# A nanobody against a DUF4258 domain-containing protein

The nanobody covers a surface of this DUF4258 domain-containing protein that runs from the end of a helix, through a tryptophan-bearing loop, onto neighbouring strands. Its CDR2 lies by the helix, while CDR3 reaches across the loop to the strands. Every structure and binding outcome here is computed, and none is measured.

Target sequence: MTELRYHMEPVMDLSDSVYYRNYRLTRHSIERYIERIGSDLGNMIADLDSSWLFDARNKRAARKVSASVYKSEQSGGWALTNGNAVFIVMPENKRHVIVTTLLMEGFK

Starting nanobody: QVQLQESGGGVVGPGGSLRLACAFSGRISSISQIAWFRQTPGEERDFVAAIRFDDDSTSYGDFVEGRFTITRDNAKNTVNLQMNFLKPEDTADYYCAALVYEGTGPPKSYWGQGTQVTVSS

This is the structural model for those sequences.
């Protein structure tokens, strides 16, 4: 039960969560990515691969995005971004759960 | 805990090539991935390329368009960026960074001081 492996390709479970590498992409995070970024799961996977730790000094981030990242950090989480999509991340056991997806500039 | 030093920057004409190196040291067993970013004055850093240490898989920013290759040299503890077919818009400071996880908590980023690439004329 503790053998967690990286998934080189996305694998969906019965709850519509998607497992990729050590991430679990929740159904909610995928729905927000599609809605707010305007793209699809394949591009979400690509965006995660090109993402890095969110920098609170980023001046392009909408205030509500920065506030959401701050709230995640207060709860032991963090955020990843490729400069457009912002992924709110929380630890769950040995996985990194993508809880939701925000648009950096907050308008869409 | 992790130290990074870039090298290999310089001046080259359009269409030319450069090879950047990122020497990493310190707690290298904790490194999850190393990436290259670039930055022009007054702008945010742009993602260039990353290599993951668990399986050596790579990813590239869209503007790379197949022109750059990131590789890892375990014998020298370097991550290298081969840049071919350079364009004036590739002119920037290039930084390497390490993303480090220890346990299940938030990761930390470590950054080098950068190396300038100038594509002129």
């Amino acid at each position: 039960m503790t053998e967690l492996r990286y998934h080189m390709e996305p694998v969906m479970d019965l709850s519509d969560s998607v497992y990729y590498r050590n991430y679990r992409l929740t159904r909610h995070s995928i729905e927000r990515y599609i809605e707010r970024i305007g793209s699809d799961l394949g591009n979400m996977i690509a965006d995660l691969d090109s993402s890095w730790l969110f920098d609170a000094r980023n001046k392009r981030a909408a205030r509500k995005v920065s506030a959401s990242v701050y709230k995640s950090e207060q709860s032991g989480g963090w955020a990843l971004t490729n400069g457009n999509a912002v992924f709110i991340v929380m630890p769950e056991n040995k996985r990194h759960v993508i809880v939701t997806t925000l648009l950096m500039e907050g308008f869409k | 805990q992790v130290q990074l030093q870039e090298s290999g920057g310089g001046v080259v004409g359009p269409g030319g090539s450069l090879r950047l190196a990122c020497a990493f040291s310190g707690r290298i067993s904790s490194i999850s991935q190393i990436a290259w970013f670039r930055q022009t004055p007054g702008e945010e850093r742009d993602f260039v390329a990353a290599i993951r240490f668990d399986d050596d898989s790579t990813s590239y920013g869209d503007f790379v368009e197949g022109r750059f290759t990131i590789t890892r040299d375990n014998a020298k503890n370097t991550v290298n960026l081969q840049m071919n077919f350079l364009k004036p818009e590739d002119t920037a400071d290039y930084y390497c960074a390490a993303l480090v996880y220890e346990g299940t908590g938030p990761p930390k980023s470590y950054w080098g001081q950068g190396t300038q690439v100038t594509v002129s004329s």

Residues are numbered sequentially along each chain, without an antibody numbering scheme. Substitutions are always in the binder, and each variant is built on and compared with the incumbent, the best design so far.

## The tryptophan loop and the helix

The binder carrying S109Q is predicted to outperform the starting design. In CDR3, S109 hydrogen-bonds to target W52, whereas the longer glutamine lies against target L53 and bonds to its backbone. That reach may outweigh losses elsewhere, including the salt bridge from binder R52 to target D49. S109Q is carried forward.

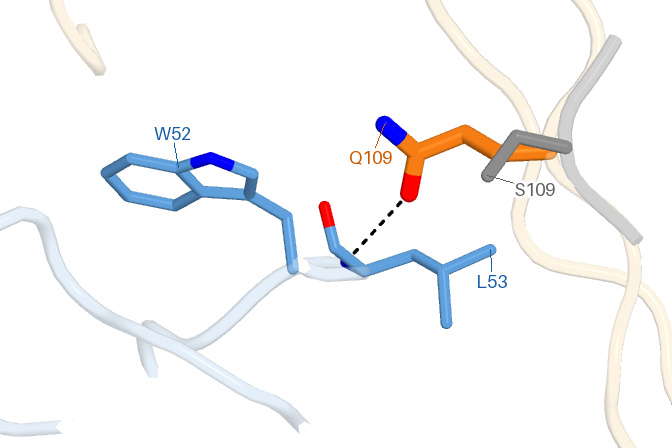
S109Q beside target W52 and L53, with the old side chain gray, the new one orange and target residues blue. Each close-up shows one of several predicted models, with close polar atoms joined by dashes; some don't hold up in repeat predictions, and the text doesn't count them.

Under S59Y, predicted binding is better. The CDR2 serine touches only target S50; tyrosine rests on both D49 and S50 and hydrogen-bonds to D49, while binder R52 regains its salt bridge. The ring plausibly helps by covering more of the helix. S59Y joins the incumbent.

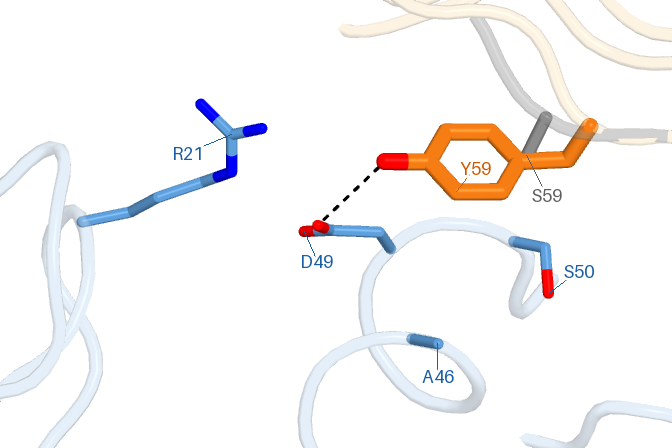
S59Y with target R21, A46, D49 and S50.

## CDR3 over the loop and strands

The P106R+P107Y variant is expected to bind far worse. Both prolines sit against target W78, and P107 also meets target L53. The variant yields no reliable placement, so its contacts are unknown. Larger, more flexible residues may spoil a stiff turn fitted to this hydrophobic patch.

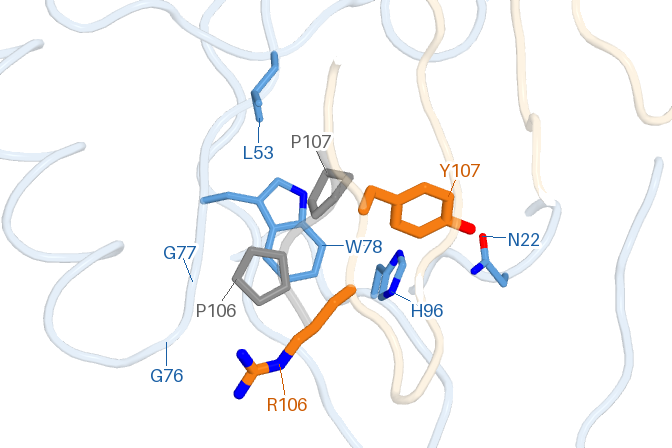
P106R+P107Y, laid onto the earlier design's pose, with target L53, W78 and H96.

With L99Y+P107A, the binder falls far short of the incumbent in predicted binding. Binder L99 only grazes target S51, L53 and L80, while P107 lies on target L53 and W78. No dependable pose emerges, and crowding by tyrosine cannot be separated from loss of the proline.

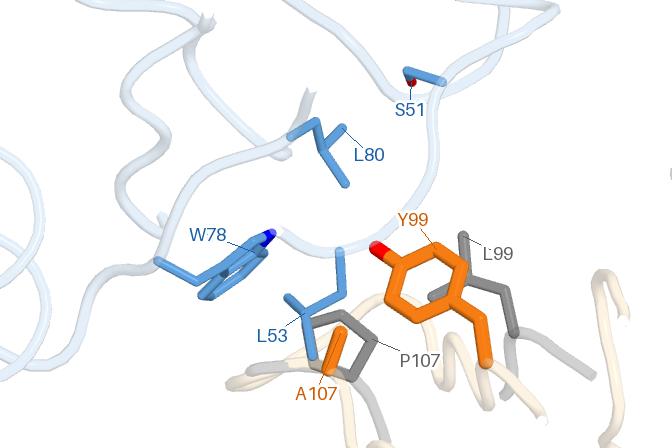
L99Y+P107A with target S51, L53, W78 and L80.

Under L99E, computed binding is far worse. Glutamate reaches target W52, but binder Y101 leaves target W78 and binder Q109 loses its bond to the target L53 backbone. A charge with no partner is probably costly in these largely nonpolar surroundings.

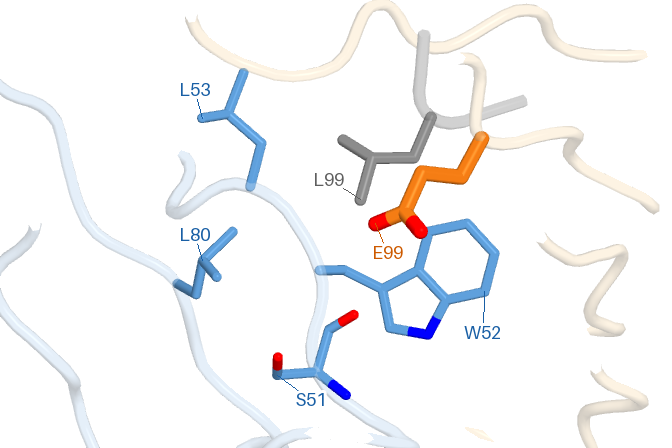
L99E with target S51, W52, L53 and L80.

The L99H variant is predicted to bind worse. Histidine just brushes target S51, giving up leucine's light contact with target L53 and L80, and binder Y101 again leaves target W78. A polar ring seems a poor substitute here, despite a new backbone bond from binder G105 to target H96.

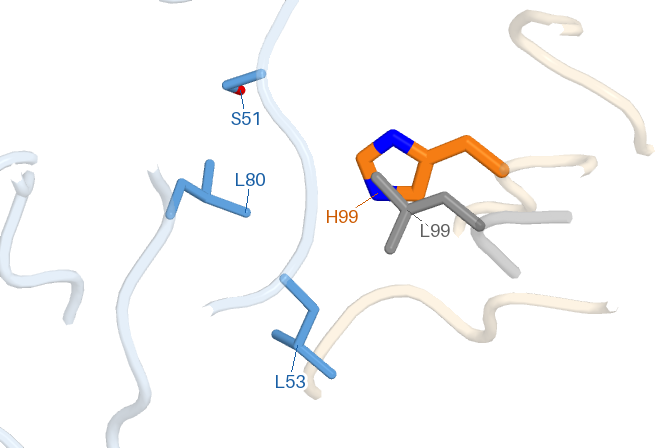
L99H with target S51, L53 and L80.

## The edges and centre of the interface

Carrying D54L+T104S, the binder is predicted to underperform the incumbent by a wide margin. In CDR2, D54 hydrogen-bonds to target Y6 and pairs with target R21, whereas leucine merely leans on Y6. In CDR3, T104 contacts target K94, while serine only skims target W78, P91 and N93. The binder R52 bridge to target D49 also goes. Lost charge pairing is a plausible cause, though neither substitution is tested alone.

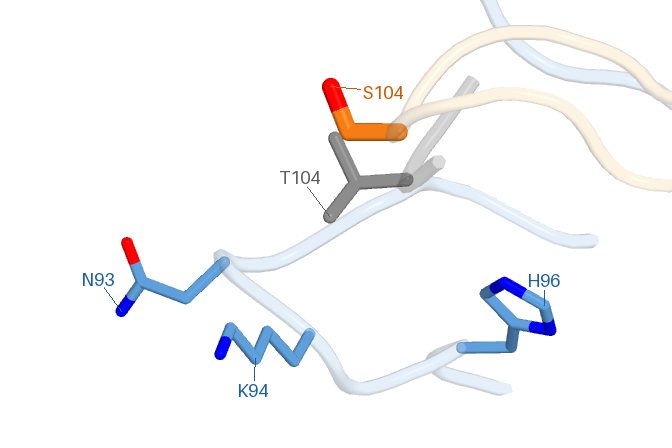
T104S with target N93, K94 and H96.

Under Q33R+A35L, modelled binding is better. In CDR1, Q33 bonds to the backbone of target S51; arginine keeps that bond and adds the S51 side chain and the target L48 backbone. Binder A35 has no steady contact, but leucine reaches target W52. Arginine suits the carbonyls exposed at a helix end, and leucine suits an indole ring, so either or both may contribute. The pair enters the incumbent.

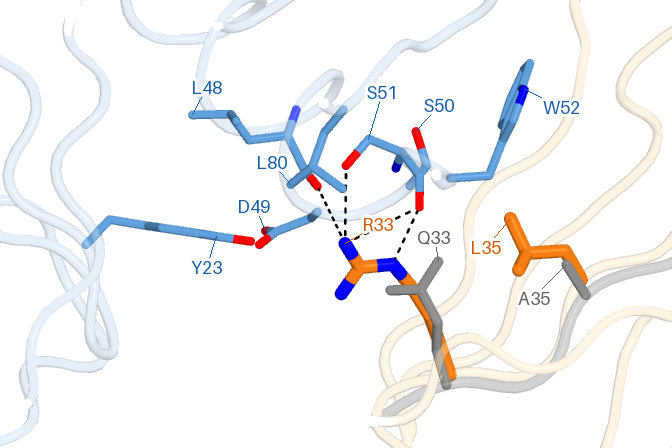
Q33R+A35L with target L48, S51 and W52.

## CDR2 along the helix

The Y59F variant is expected to bind about equally. Phenylalanine keeps tyrosine's contacts with target A46, D49 and S50 but cannot hydrogen-bond to D49. This suggests that the ring matters more than the hydroxyl. The incumbent retains Y59.

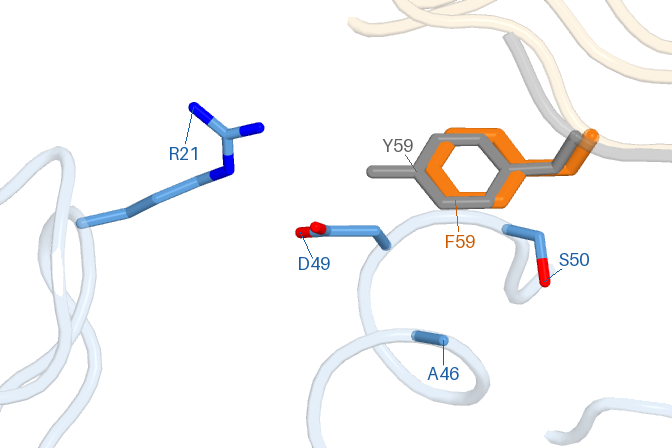
Y59F with target R21, A46, D49 and S50.

The binder with A50M+Y59F roughly matches the incumbent in predicted binding. Methionine settles against target S50 and S51, where alanine hardly reaches S50. Binder F59 stays on target D49 and S50 but leaves A46, and the binder R52 salt bridge and Y101 contact with target W78 disappear. Gains and losses may cancel, and the pair is not kept.

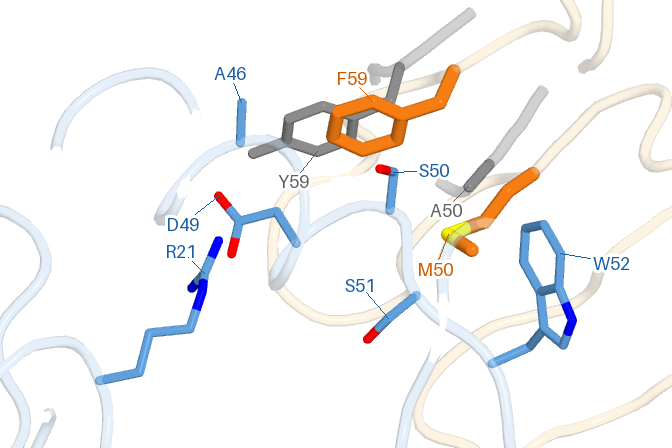
A50M+Y59F with target A46, D49, S50 and S51.

## The base and tip of CDR3

Under L99I, predicted binding is essentially unaffected. Isoleucine, nonpolar and the same size as leucine, trades faint contacts with target S51, L53 and L80 for one with W52. Binder Y101 leaves target W78 here too, so that loss alone cannot explain the setbacks with glutamate and histidine. L99 stays.

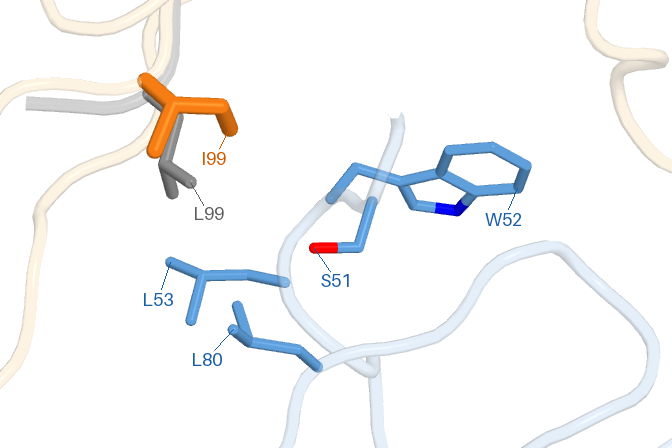
L99I with target S51, W52, L53 and L80.

The P106Q+Q109I variant is computed to bind far worse. The binder adopts a different pose, with Q106 bonding to target Y23, S51 and the L48 backbone, away from the proline's place on target W78. Binder I109 lies on target W78 and H96, and its side chain cannot make glutamine's bond to the target L53 backbone. Either loss could unseat the loop.

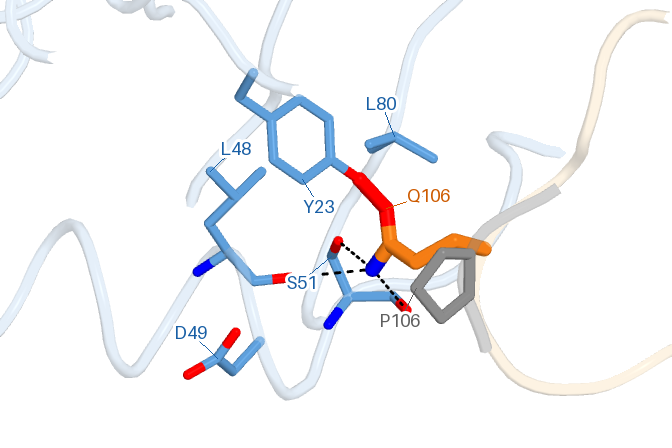
P106Q, with the old binder laid onto the new pose, beside target Y23, L48 and S51.

With L99Y+Q109H, the binder is predicted to underperform the incumbent. Histidine preserves glutamine's contact and backbone bond with target L53, and both new rings meet target W52, which L99 does not. Binder Y101 shifts from target W78 toward N22 and K94, and binder T104 loses its backbone bond to target H96. The added bulk may displace CDR3, though the blame cannot be divided.

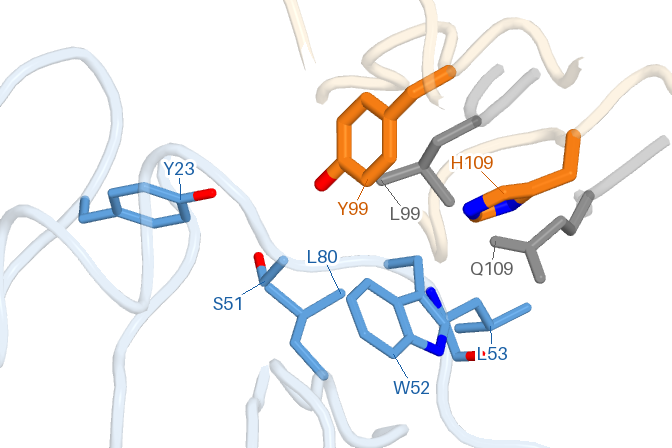
L99Y+Q109H with target S51, W52, L53 and L80.

Under T104I, expected binding is about the same. Isoleucine adds contact with target K94, R95 and H96 and keeps threonine's main-chain hydrogen bond to H96. That bond needs no particular side chain, which may explain the tolerance. T104 is retained.

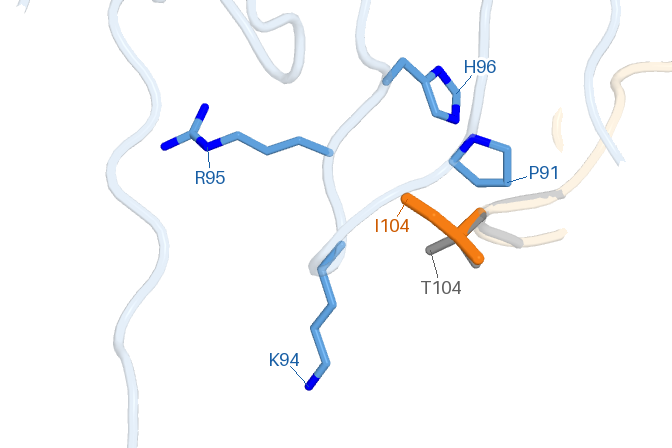
T104I with target P91, K94, R95 and H96.

The L99W variant is predicted to bind far worse. Tryptophan presses on target S51, W52 and L80, where leucine makes only glancing contact. Meanwhile binder L35, Y59 and Y101 lose target W52, A46 and W78, respectively. The large ring probably pushes its neighbours off the surface.

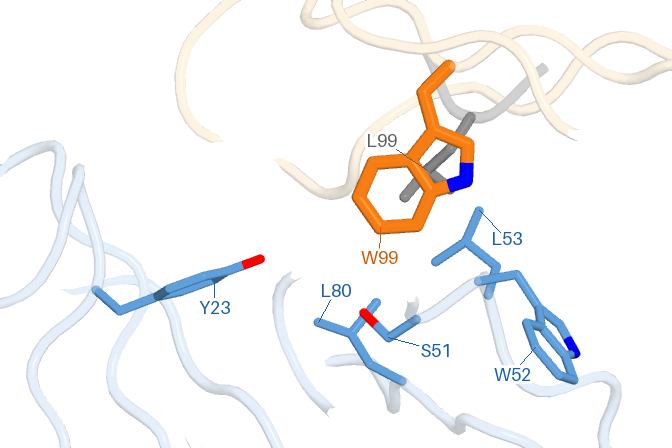
L99W with target S51, W52, L53 and L80.

Carrying Q109D, the binder trails the incumbent badly in modelled binding. The pose changes, and aspartate bonds to and rests on target H96, abandoning glutamine's hold on target L53. Short and negatively charged, it is probably ill suited to reaching that backbone beside hydrophobic side chains.

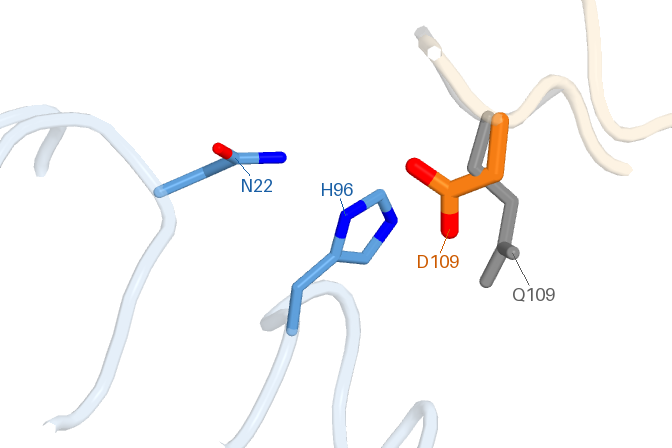
Q109D, with the old binder laid onto the new pose, beside target N22 and H96.

## What the target wants

The best design overall is Q33R+A35L+S59Y+S109Q, which has a confidently modelled interface and is predicted to bind far better than the starting nanobody.

Final nanobody: QVQLQESGGGVVGPGGSLRLACAFSGRISSISRILWFRQTPGEERDFVAAIRFDDDSTYYGDFVEGRFTITRDNAKNTVNLQMNFLKPEDTADYYCAALVYEGTGPPKQYWGQGTQVTVSS

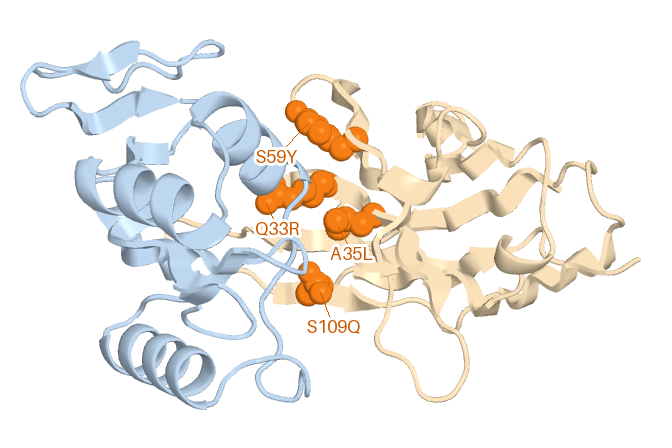
The final complex, with the target pale blue, the binder pale orange and side chains that differ from the start as orange spheres.

The predictions favor a hydrophobic centre, with binder L35, F37 and F47 around target W52, and binder P106 and P107 on target W78. Beside it, they favor long hydrogen-bonding side chains that reach the target backbone: binder R33 at target L48 and S51, and binder Q109 at target L53. The support for R33 and L35 applies to them as a pair.

Along the helix, binder position 59 does well with an aromatic ring, either tyrosine or phenylalanine. The best model also pairs binder R52 with target D49, and binder D54 and D55 with target R21, though none of these is varied alone. Binder position 104 accepts threonine or isoleucine, while position 99 prefers a medium aliphatic residue, leucine or isoleucine.

The predictions argue against acids at binder positions 99 and 109, against polar or bulky rings at 99 and, on the evidence of paired substitutions only, against replacing the CDR3 prolines or D54.